Reading a nanobody interface with a TrmH methyltransferase

The target is a TrmH family RNA methyltransferase, or possibly one domain of it, from a bacterium of the candidate phyla.

Target sequence: MIPIALILDNIRSTYNVGSILRTADCFGVQEIFFSGYTPYPISKADRRMPHIAKKLHEQIAKTALGAESTLPFSVFDTIATAIDAAQSAGYKIIGIEQDTNSIPLDSYSFTQPSALILGNELDGVNTWTKSRCDVILEIEQYGTKESLNVANAAAIALYTTRTKT

The binder is a nanobody of 121 residues.

Starting sequence: QVQLVESGGGLVQAGGSLRLSCAASGFTGPILAMAWYRQAPGKEREWVAAIYSDTGRIRYADSVKGRFTISRDNAKNTVYLQMNSLKPEDTAVYYCNVLSTITKLSSTKYWGQGTQVTVSA

In silico complex, binder last:
């Protein structure tokens, strides 16, 4: 089973984070890299104010349903440092985003350890972050809606990491 | 100035063992991760193993799982790679790699000079 990690960059909603964590557990994701403003579960060396960390943990748990306690994770102030850490752990960096240089997700074969970047609910993955990706994969859309919810995009991308090997 | 000094390479028969060391010094910021890579003649450099400094979490490439063990001595800023059950396909130059912060918001990777491992049939 190819090692897959997620980099969750500037995701705002605790419900989206919890949903992504539950889905990640279901697909055997190796670990999570949290970056920027993304809320994350309580950790042992947590530097946040205790009542804020507890509130965010409880909100994430509502949709993660235990995955917040089983998935290994690391926390970084910036996407740049998160990408560096993922690369040092042997992951290829893959952006999940619509882009002029993207490749269709369903045409891509996952043959090596990969860290998938999922971005902000409104702004997606910014241009600088896209420039740091080894490849950008796009979920093709056939309707009139501009984008998928980030948790749904994560589920589709993760499913393909197990079927498109 | 940053220095990474690998040692412990050499010639060994298949089935044998070697222990690589990488002593890291001269860093101005925290070390975030330490890793080993290898490059066989005519091939691209490939990742072998890594250890995260803050959590101690460890990852291995599939080709070395169960045979290689990465470990770290925090007091000495030294990372080790214990290589057991060596195979001829493990023959390569092994490189130490260190990810360190430069500022709170930036990091960089440093590479050692490499140490040769040769496994004879």
């Amino acid at each position: 089973m190819i090692p897959i990690a997620l980099i969750l960059d500037n995701i705002r909603s605790t419900y989206n984070v919890g949903s992504i964590l539950r889905t990640a557990d279901c697909f055997g994701v190796q670990e999570i890299f949290f970056s920027g403003y993304t809320p994350y579960p309580i950790s042992k060396a947590d530097r946040r104010m205790p009542h804020i960390a507890k509130k965010l943990h409880e909100q994430i748990a509502k949709t993660a349903l235990g995955a917040e306690s089983t998935l290994p994770f690391s926390v970084f102030d910036t996407i740049a440092t998160a990408i560096d850490a993922a690369q040092s752990a042997g992951y290829k960096i893959i952006g999940i985003e619509q882009d002029t240089n993207s490749i269709p997700l369903d045409s891509y074969s996952f043959t090596q350890p990969s860290a998938l970047i999922l971005g902000n609910e409104l702004d997606g993955v910014n241009t600088w972050t896209k420039s740091r990706c080894d490849v950008i994969l796009e979920i093709e859309q056939y309707g009139t809606k501009e984008s998928l919810n980030v948790a749904n995009a994560a589920a589709i991308a993760l499913y393909t990491t197990r079927t498109k090997t | 100035q940053v220095q990474l000094v690998e040692s412990g390479g050499g010639l060994v028969q298949a089935g044998g063992s070697l222990r690589l060391s990488c002593a890291a010094s001269g860093f101005t910021g925290p070390i975030l991760a330490m890793a080993w890579y290898r490059q066989a003649p005519g091939k691209e450099r490939e990742w072998v193993a890594a250890i995260y400094s803050d959590t101690g979490r460890i990852r291995y490439a599939d080709s070395v799982k169960g045979r290689f063990t990465i470990s770290r001595d925090n007091a000495k800023n030294t990372v080790y790679l214990q290589m057991n059950s060596l195979k001829p396909e493990d023959t390569a130059v092994y490189y130490c790699n260190v990810l360190s912060t430069i500022t709170k918001l930036s990091s960089t990777k440093y590479w050692g000079q490499g140490t040769q491992v040769t496994v004879s049939a």

The site spans a target helix running through T81 to A89, the strands carrying E31, F33 and F73 to F76, and nearby loops. Numbering runs sequentially along each chain, without an antibody scheme, and every substitution is in the binder. All structures and effects on binding here come from computer prediction, with none measured in a laboratory.

Q: True or false: with K109N, the binder holds the target less well than the starting design does.

A: True, as predicted. K109 in CDR3 hydrogen bonds to the target's Q87, and the mutant has no reliable pose. Asparagine, shorter and uncharged, may fail to bridge that gap.

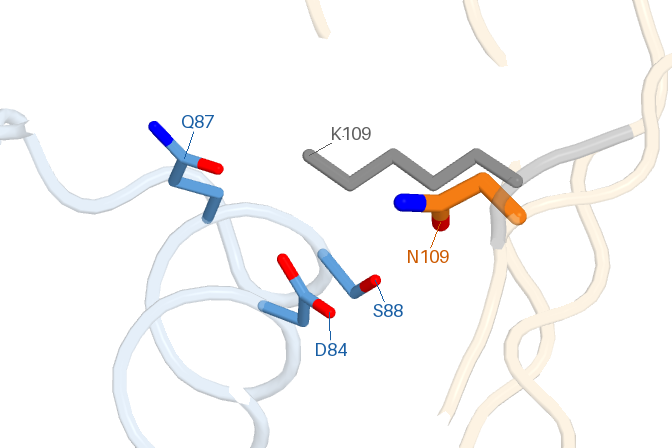
K109N beside the target's D84, Q87 and S88, with the old side chain gray, the new one orange and target residues blue. Only one of the repeated predictions is pictured each time, with dashes for its possible hydrogen bonds; some don't hold up in repeat predictions, and the text doesn't count them.

Q: Is the D54Q mutant a weaker or stronger partner for the target?

A: Stronger, the prediction suggests. Neither side chain makes a lasting contact from this CDR2 position. Elsewhere, the binder's Y52 gains packing on the target's A85 but loses its hydrogen bond to E31, and the binder's R59 settles against A89. These shifts leave the cause unclear. D54Q is carried forward.

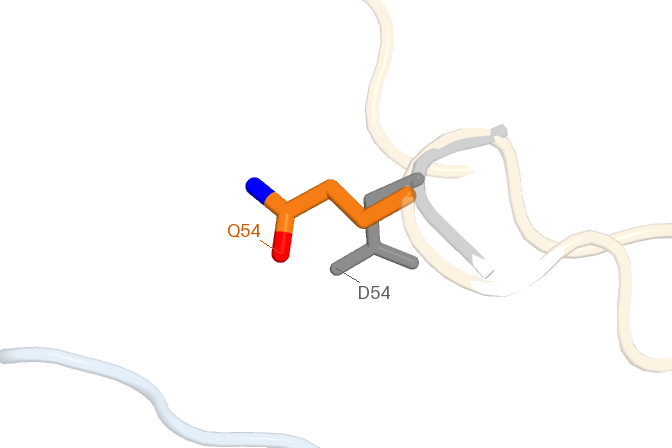
D54Q, with no target residue near enough to draw.

Q: A basic question: what does L105H do to affinity?

A: It leaves predicted affinity about where it is. In CDR3, both leucine and histidine rest on the target's T78 and hydrogen bond to it through their own backbone, a bond that needs no particular side chain. Leucine stays.

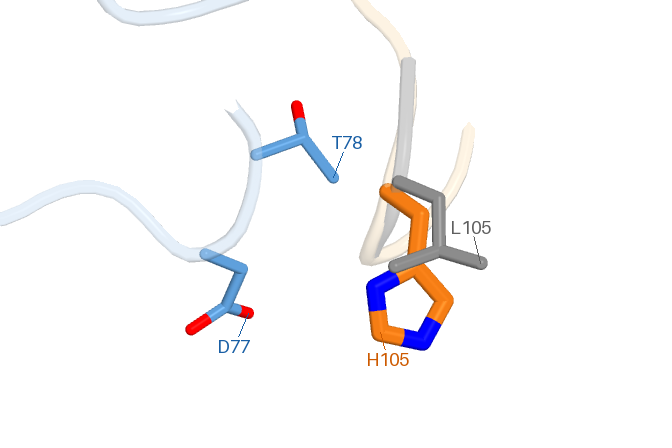
L105H near the target's D77 and T78.

Q: Does R59H/K109R bind worse than the best design so far?

A: No, its modelled binding is about the same. R59 in CDR2 packs on the target's A89 and Y91, hydrogen bonding to the A89 backbone and to Y91. Histidine keeps the A89 packing and bonds to E31 instead. At binder position 109, arginine trades lysine's D84 packing and Q87 bond for hydrogen bonds to S88 and the D84 backbone. New polar contacts may offset the lost ones. Neither substitution is kept.

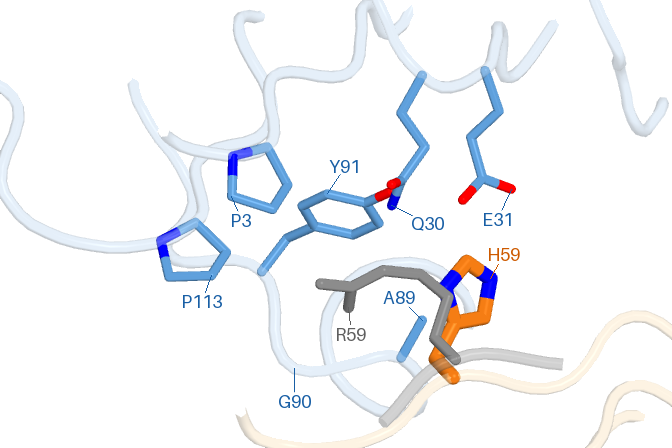
R59H with target residues including E31, A89 and Y91.

Q: True or false: R59F/L99M binds less well than the best design so far.

A: True, and the predicted loss is large, with no dependable pose. Phenylalanine cannot make R59's side-chain hydrogen bonds. Methionine replaces the branched CDR3 leucine lying on the target's D84 and A85 with a more flexible chain. Either could be responsible.

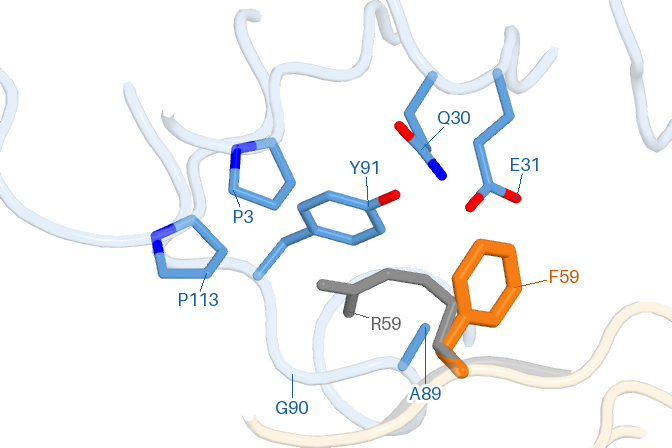
R59F laid onto the earlier design's pose, near the target's E31, A89 and Y91.

Q: Is L105Y a weaker or stronger partner?

A: Apparently neither, by computation. Tyrosine keeps the backbone hydrogen bond and the packing on the target's T78, just as histidine does. There seems to be room for a ring but no reward for one, and leucine remains.

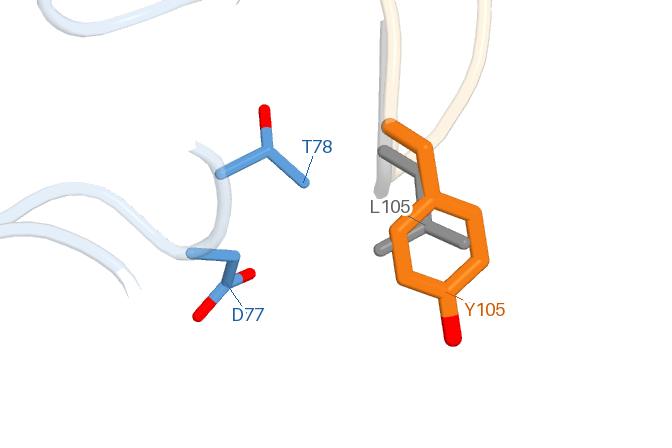
L105Y beside the target's D77 and T78.

Q: What does Y52H/L99I do to affinity?

A: It sharply reduces predicted affinity. Y52 in CDR2 lies against the target's F33, A85 and A89 and hydrogen bonds to the A85 backbone. Histidine is smaller and more polar for that hydrophobic patch, while isoleucine moves the branch of the side chain covering D84 and A85. No credible pose emerges, and the two effects cannot be separated.

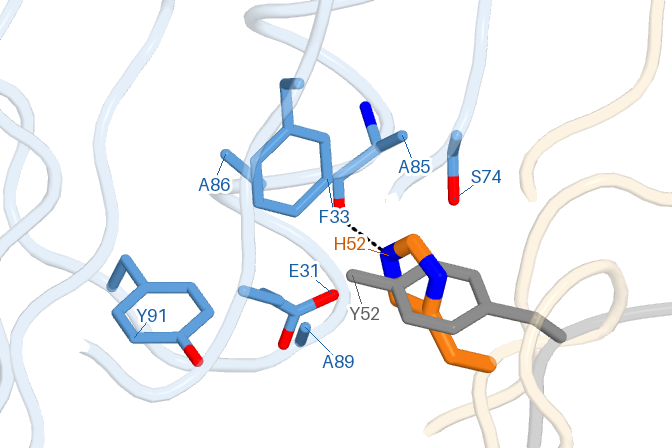
Y52H among target residues including F33, A85 and A89.

Q: Is the binder worse after R59K than the best design so far?

A: Yes, far worse in the model, which cannot place it with confidence. Lysine keeps the charge but lacks arginine's flat guanidinium group, which can donate hydrogen bonds in several directions. Shape and bonding geometry probably matter more than charge beside the target's A89 and Y91.

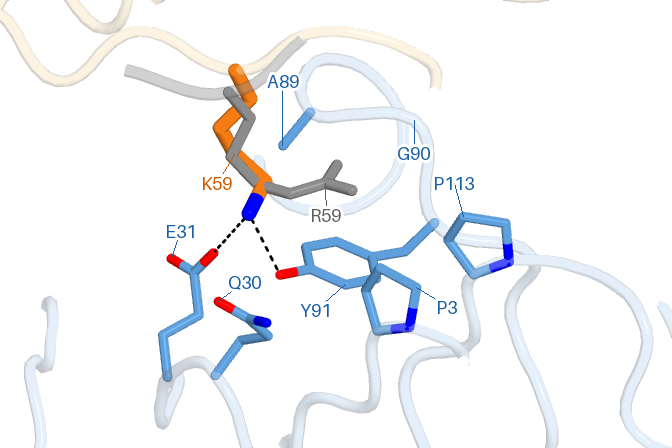
R59K near the target's A89, G90 and Y91.

Q: True or false: R57V weakens the binder's hold on the target.

A: True, it is expected to bind less well. R57 in CDR2 packs on the target's E31 and P72 and forms a salt bridge with E31. Short, uncharged valine retains only P72, so losing E31 is the likely cost.

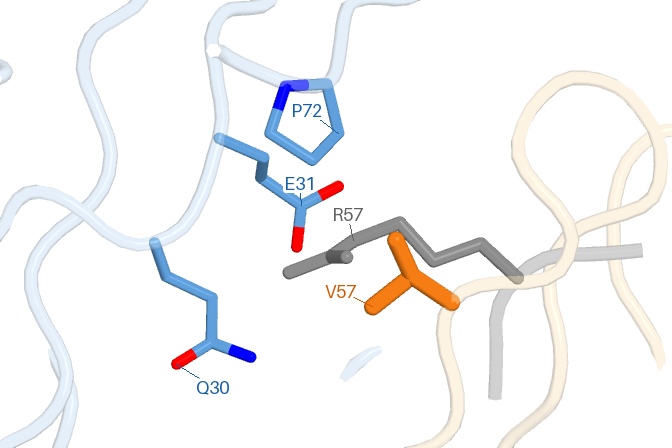
R57V with the target's Q30, E31 and P72.

Q: Is R57L/L105I a weaker or stronger partner?

A: Much weaker, the model indicates, and its pose is uncertain. Leucine cannot form the salt bridge to the target's E31, which fits the valine result. Isoleucine, branching next to the backbone, might also disturb the contact with T78, so the blame cannot be assigned.

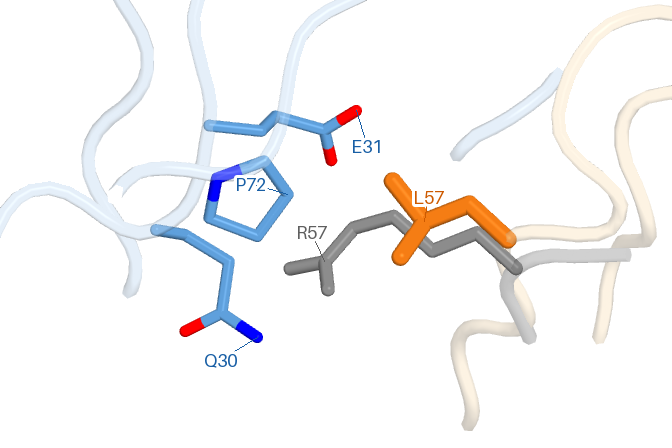
R57L facing the target's Q30, E31 and P72.

Q: Simply put, what does L99Q do to affinity?

A: It greatly lowers computed affinity, leaving no trustworthy pose. Leucine covers the target's D84 and A85, where a polar amide probably packs poorly. This single substitution shows that position 99 is sensitive, and it may also have contributed when methionine and isoleucine appeared in pairs.

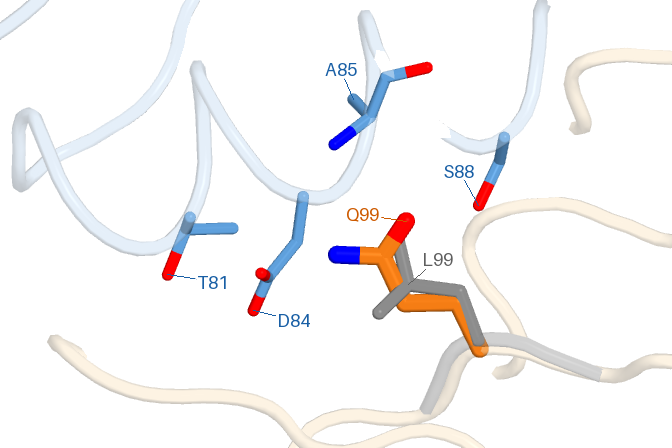
L99Q laid onto the earlier design's pose, by the target's T81, D84, A85 and S88.

Q: Does T101L bind worse than the best design so far?

A: No, it is predicted to bind better. The CDR3 threonine has no consistent contact, and leucine only grazes the target's T81, while the binder's Y52 loses its packing on A85. So little new contact hardly explains the gain. T101L joins D54Q in the best design so far.

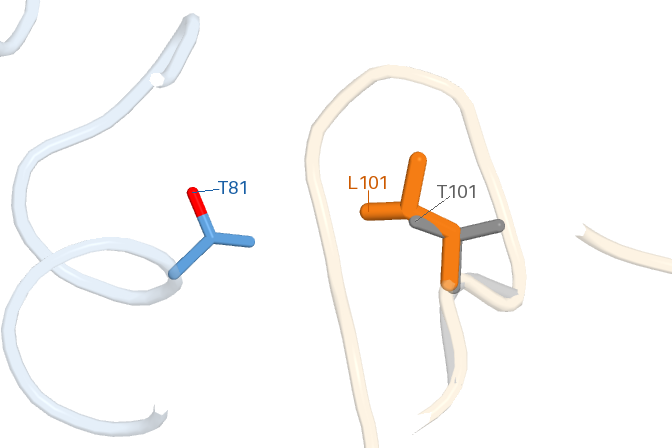
T101L next to the target's T81.

Q: True or false: S107G/K109W binds less well than the best design so far.

A: True, by a wide predicted margin, and no convincing pose is found. Glycine removes the CDR3 hydroxyl that bonds to the target's D84. Bulky tryptophan replaces the lysine that packs on D84 and bonds to Q87. Both remove polar links to the helix, and either may be costly.

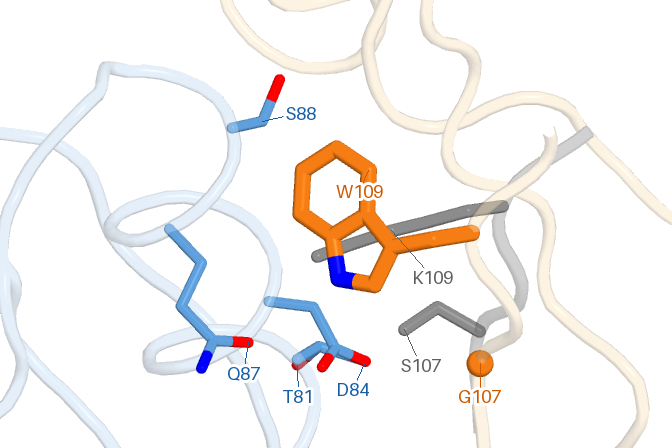
S107G/K109W along the target's T81, D84, Q87 and S88.

Q: Is Y52L/K104R a weaker or stronger partner?

A: Far stronger, according to the prediction. Leucine keeps tyrosine's packing on the target's F33 and A89 but gives up the packing and hydrogen bond that tyrosine now makes with E31. In CDR3, K104 hardly reaches the target's D77, whereas arginine forms a salt bridge with it. The binder's R57 also gains packing on Q30 and E31. Both a snugger hydrophobic fit and the new charge pair could help, and neither is tested alone. Both substitutions are carried forward.

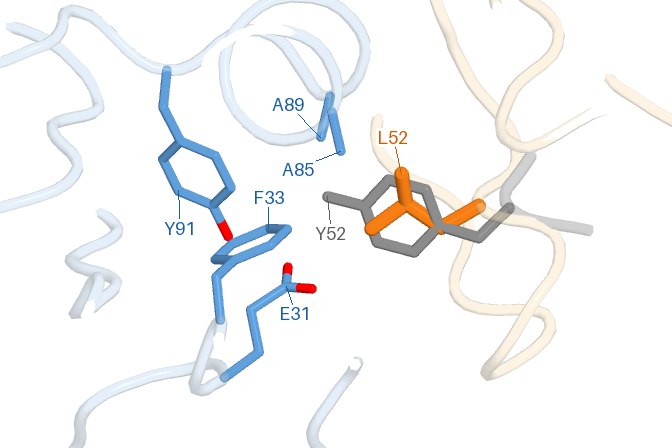
Y52L with target residues including E31, F33 and A89.

Q: What does S107F do to affinity?

A: It reduces it, in the model. Serine hydrogen bonds to the target's T81 and D84, while phenylalanine only packs against them and A80. The binder's L32 gains packing on F76 and its K109 a salt bridge to D84, but K109 loses its Q87 bond and L105 its T78 packing. The ring seems to displace a better polar arrangement.

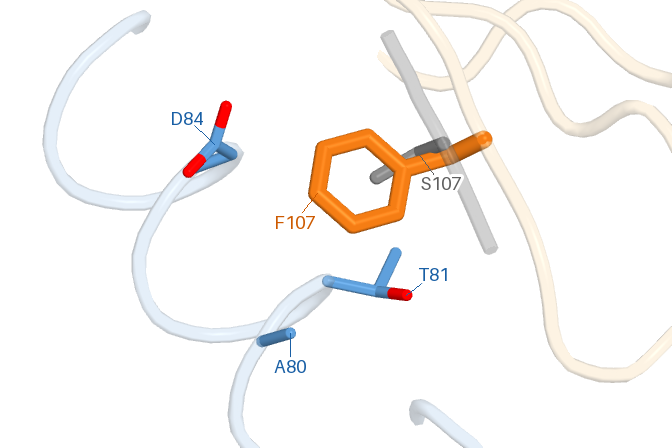
S107F against the target's A80, T81 and D84.

Q: Is the binder worse after Q54H than the best design so far?

A: Yes, its computed binding is worse. By now Q54 packs on the target's S74 and hydrogen bonds to the V75 backbone. Histidine merely brushes both, and the binder's R57 loses its Q30 packing. Glutamine's long, flexible side chain probably reaches this strand better.

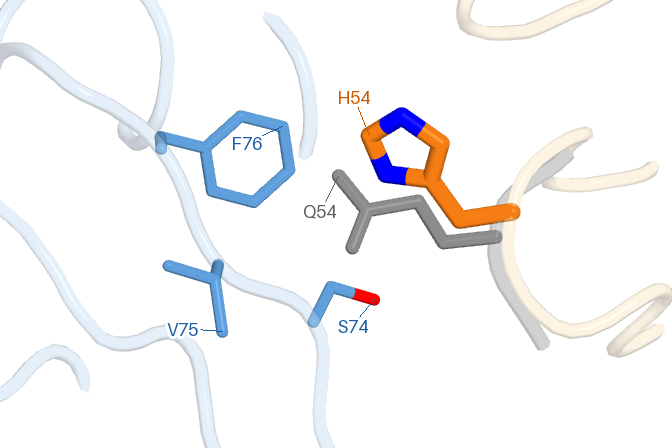
Q54H beside the target's S74, V75 and F76.

Q: True or false: T55D/R57F binds less well than the best design so far.

A: True, the model says. CDR2 position 55 makes only glancing contacts, with the target's F73 and S74 as threonine and K44 and F73 as aspartate. F57 packs on E31, P72 and F73 but loses arginine's E31 salt bridge and Q30 hydrogen bond. The binder's Q54 gains packing on V75. The decline fits the other position 57 mutants, though aspartate may contribute.

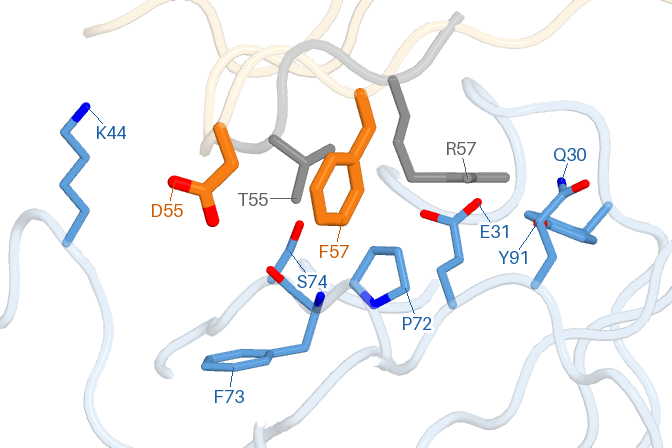
T55D/R57F with target residues including Q30, E31, P72 and F73.

Q: Is R59Y/K109R a weaker or stronger partner?

A: Neither, as far as the prediction shows. R59 now bonds to the target's A89 backbone and packs on Y91 and P113. Tyrosine instead bonds to E31 and packs on E31, A89 and Y91, while R109 again bonds to S88 and the D84 backbone. The binder's L52 gains A85 packing, and its R57 loses the Q30 bond. The exchanges seem to balance, and the pair is not kept.

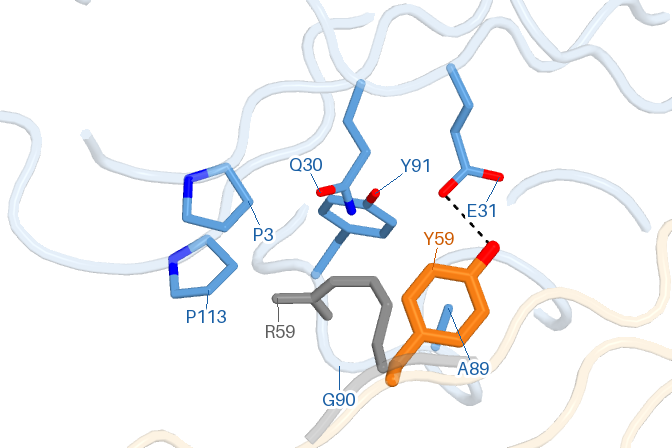
R59Y among target residues including E31, A89, Y91 and P113.

The best design overall carries Y52L/D54Q/T101L/K104R. It is predicted to bind far better than the start, with a confidently modelled interface.

Final sequence: QVQLVESGGGLVQAGGSLRLSCAASGFTGPILAMAWYRQAPGKEREWVAAILSQTGRIRYADSVKGRFTISRDNAKNTVYLQMNSLKPEDTAVYYCNVLSLITRLSSTKYWGQGTQVTVSA

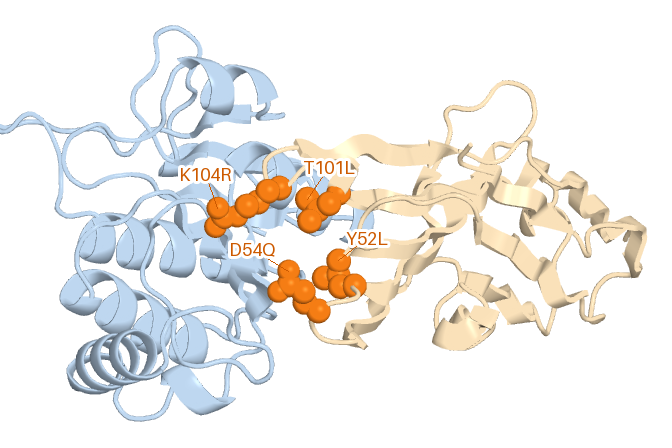
The whole final complex, with the target pale blue, the binder pale orange and side chains that differ from the start as orange spheres.

The predictions favor a binder with hydrophobic contacts on the target's helix and polar contacts around them. L99 covers the target's D84 and A85, L52 meets F33 and A89, and the unchanged framework W47 lies on A89 and G90 while bonding to the S88 backbone. Arginines at binder positions 57 and 104 pair with the target's E31 and D77. Glutamine at 54 reaches the V75 backbone, small polar S107 bonds to T81 and D84, and K109 reaches Q87. Leucine is favored at 101 for unclear reasons.

Position 105 accepts leucine, histidine or tyrosine. Position 59 suits arginine, with histidine or tyrosine tolerated alongside K109R. The predictions argue against lysine at 59, hydrophobic replacements for R57, polar glutamine at 99, histidine at 54, a bulky ring at 107 and short asparagine at 109.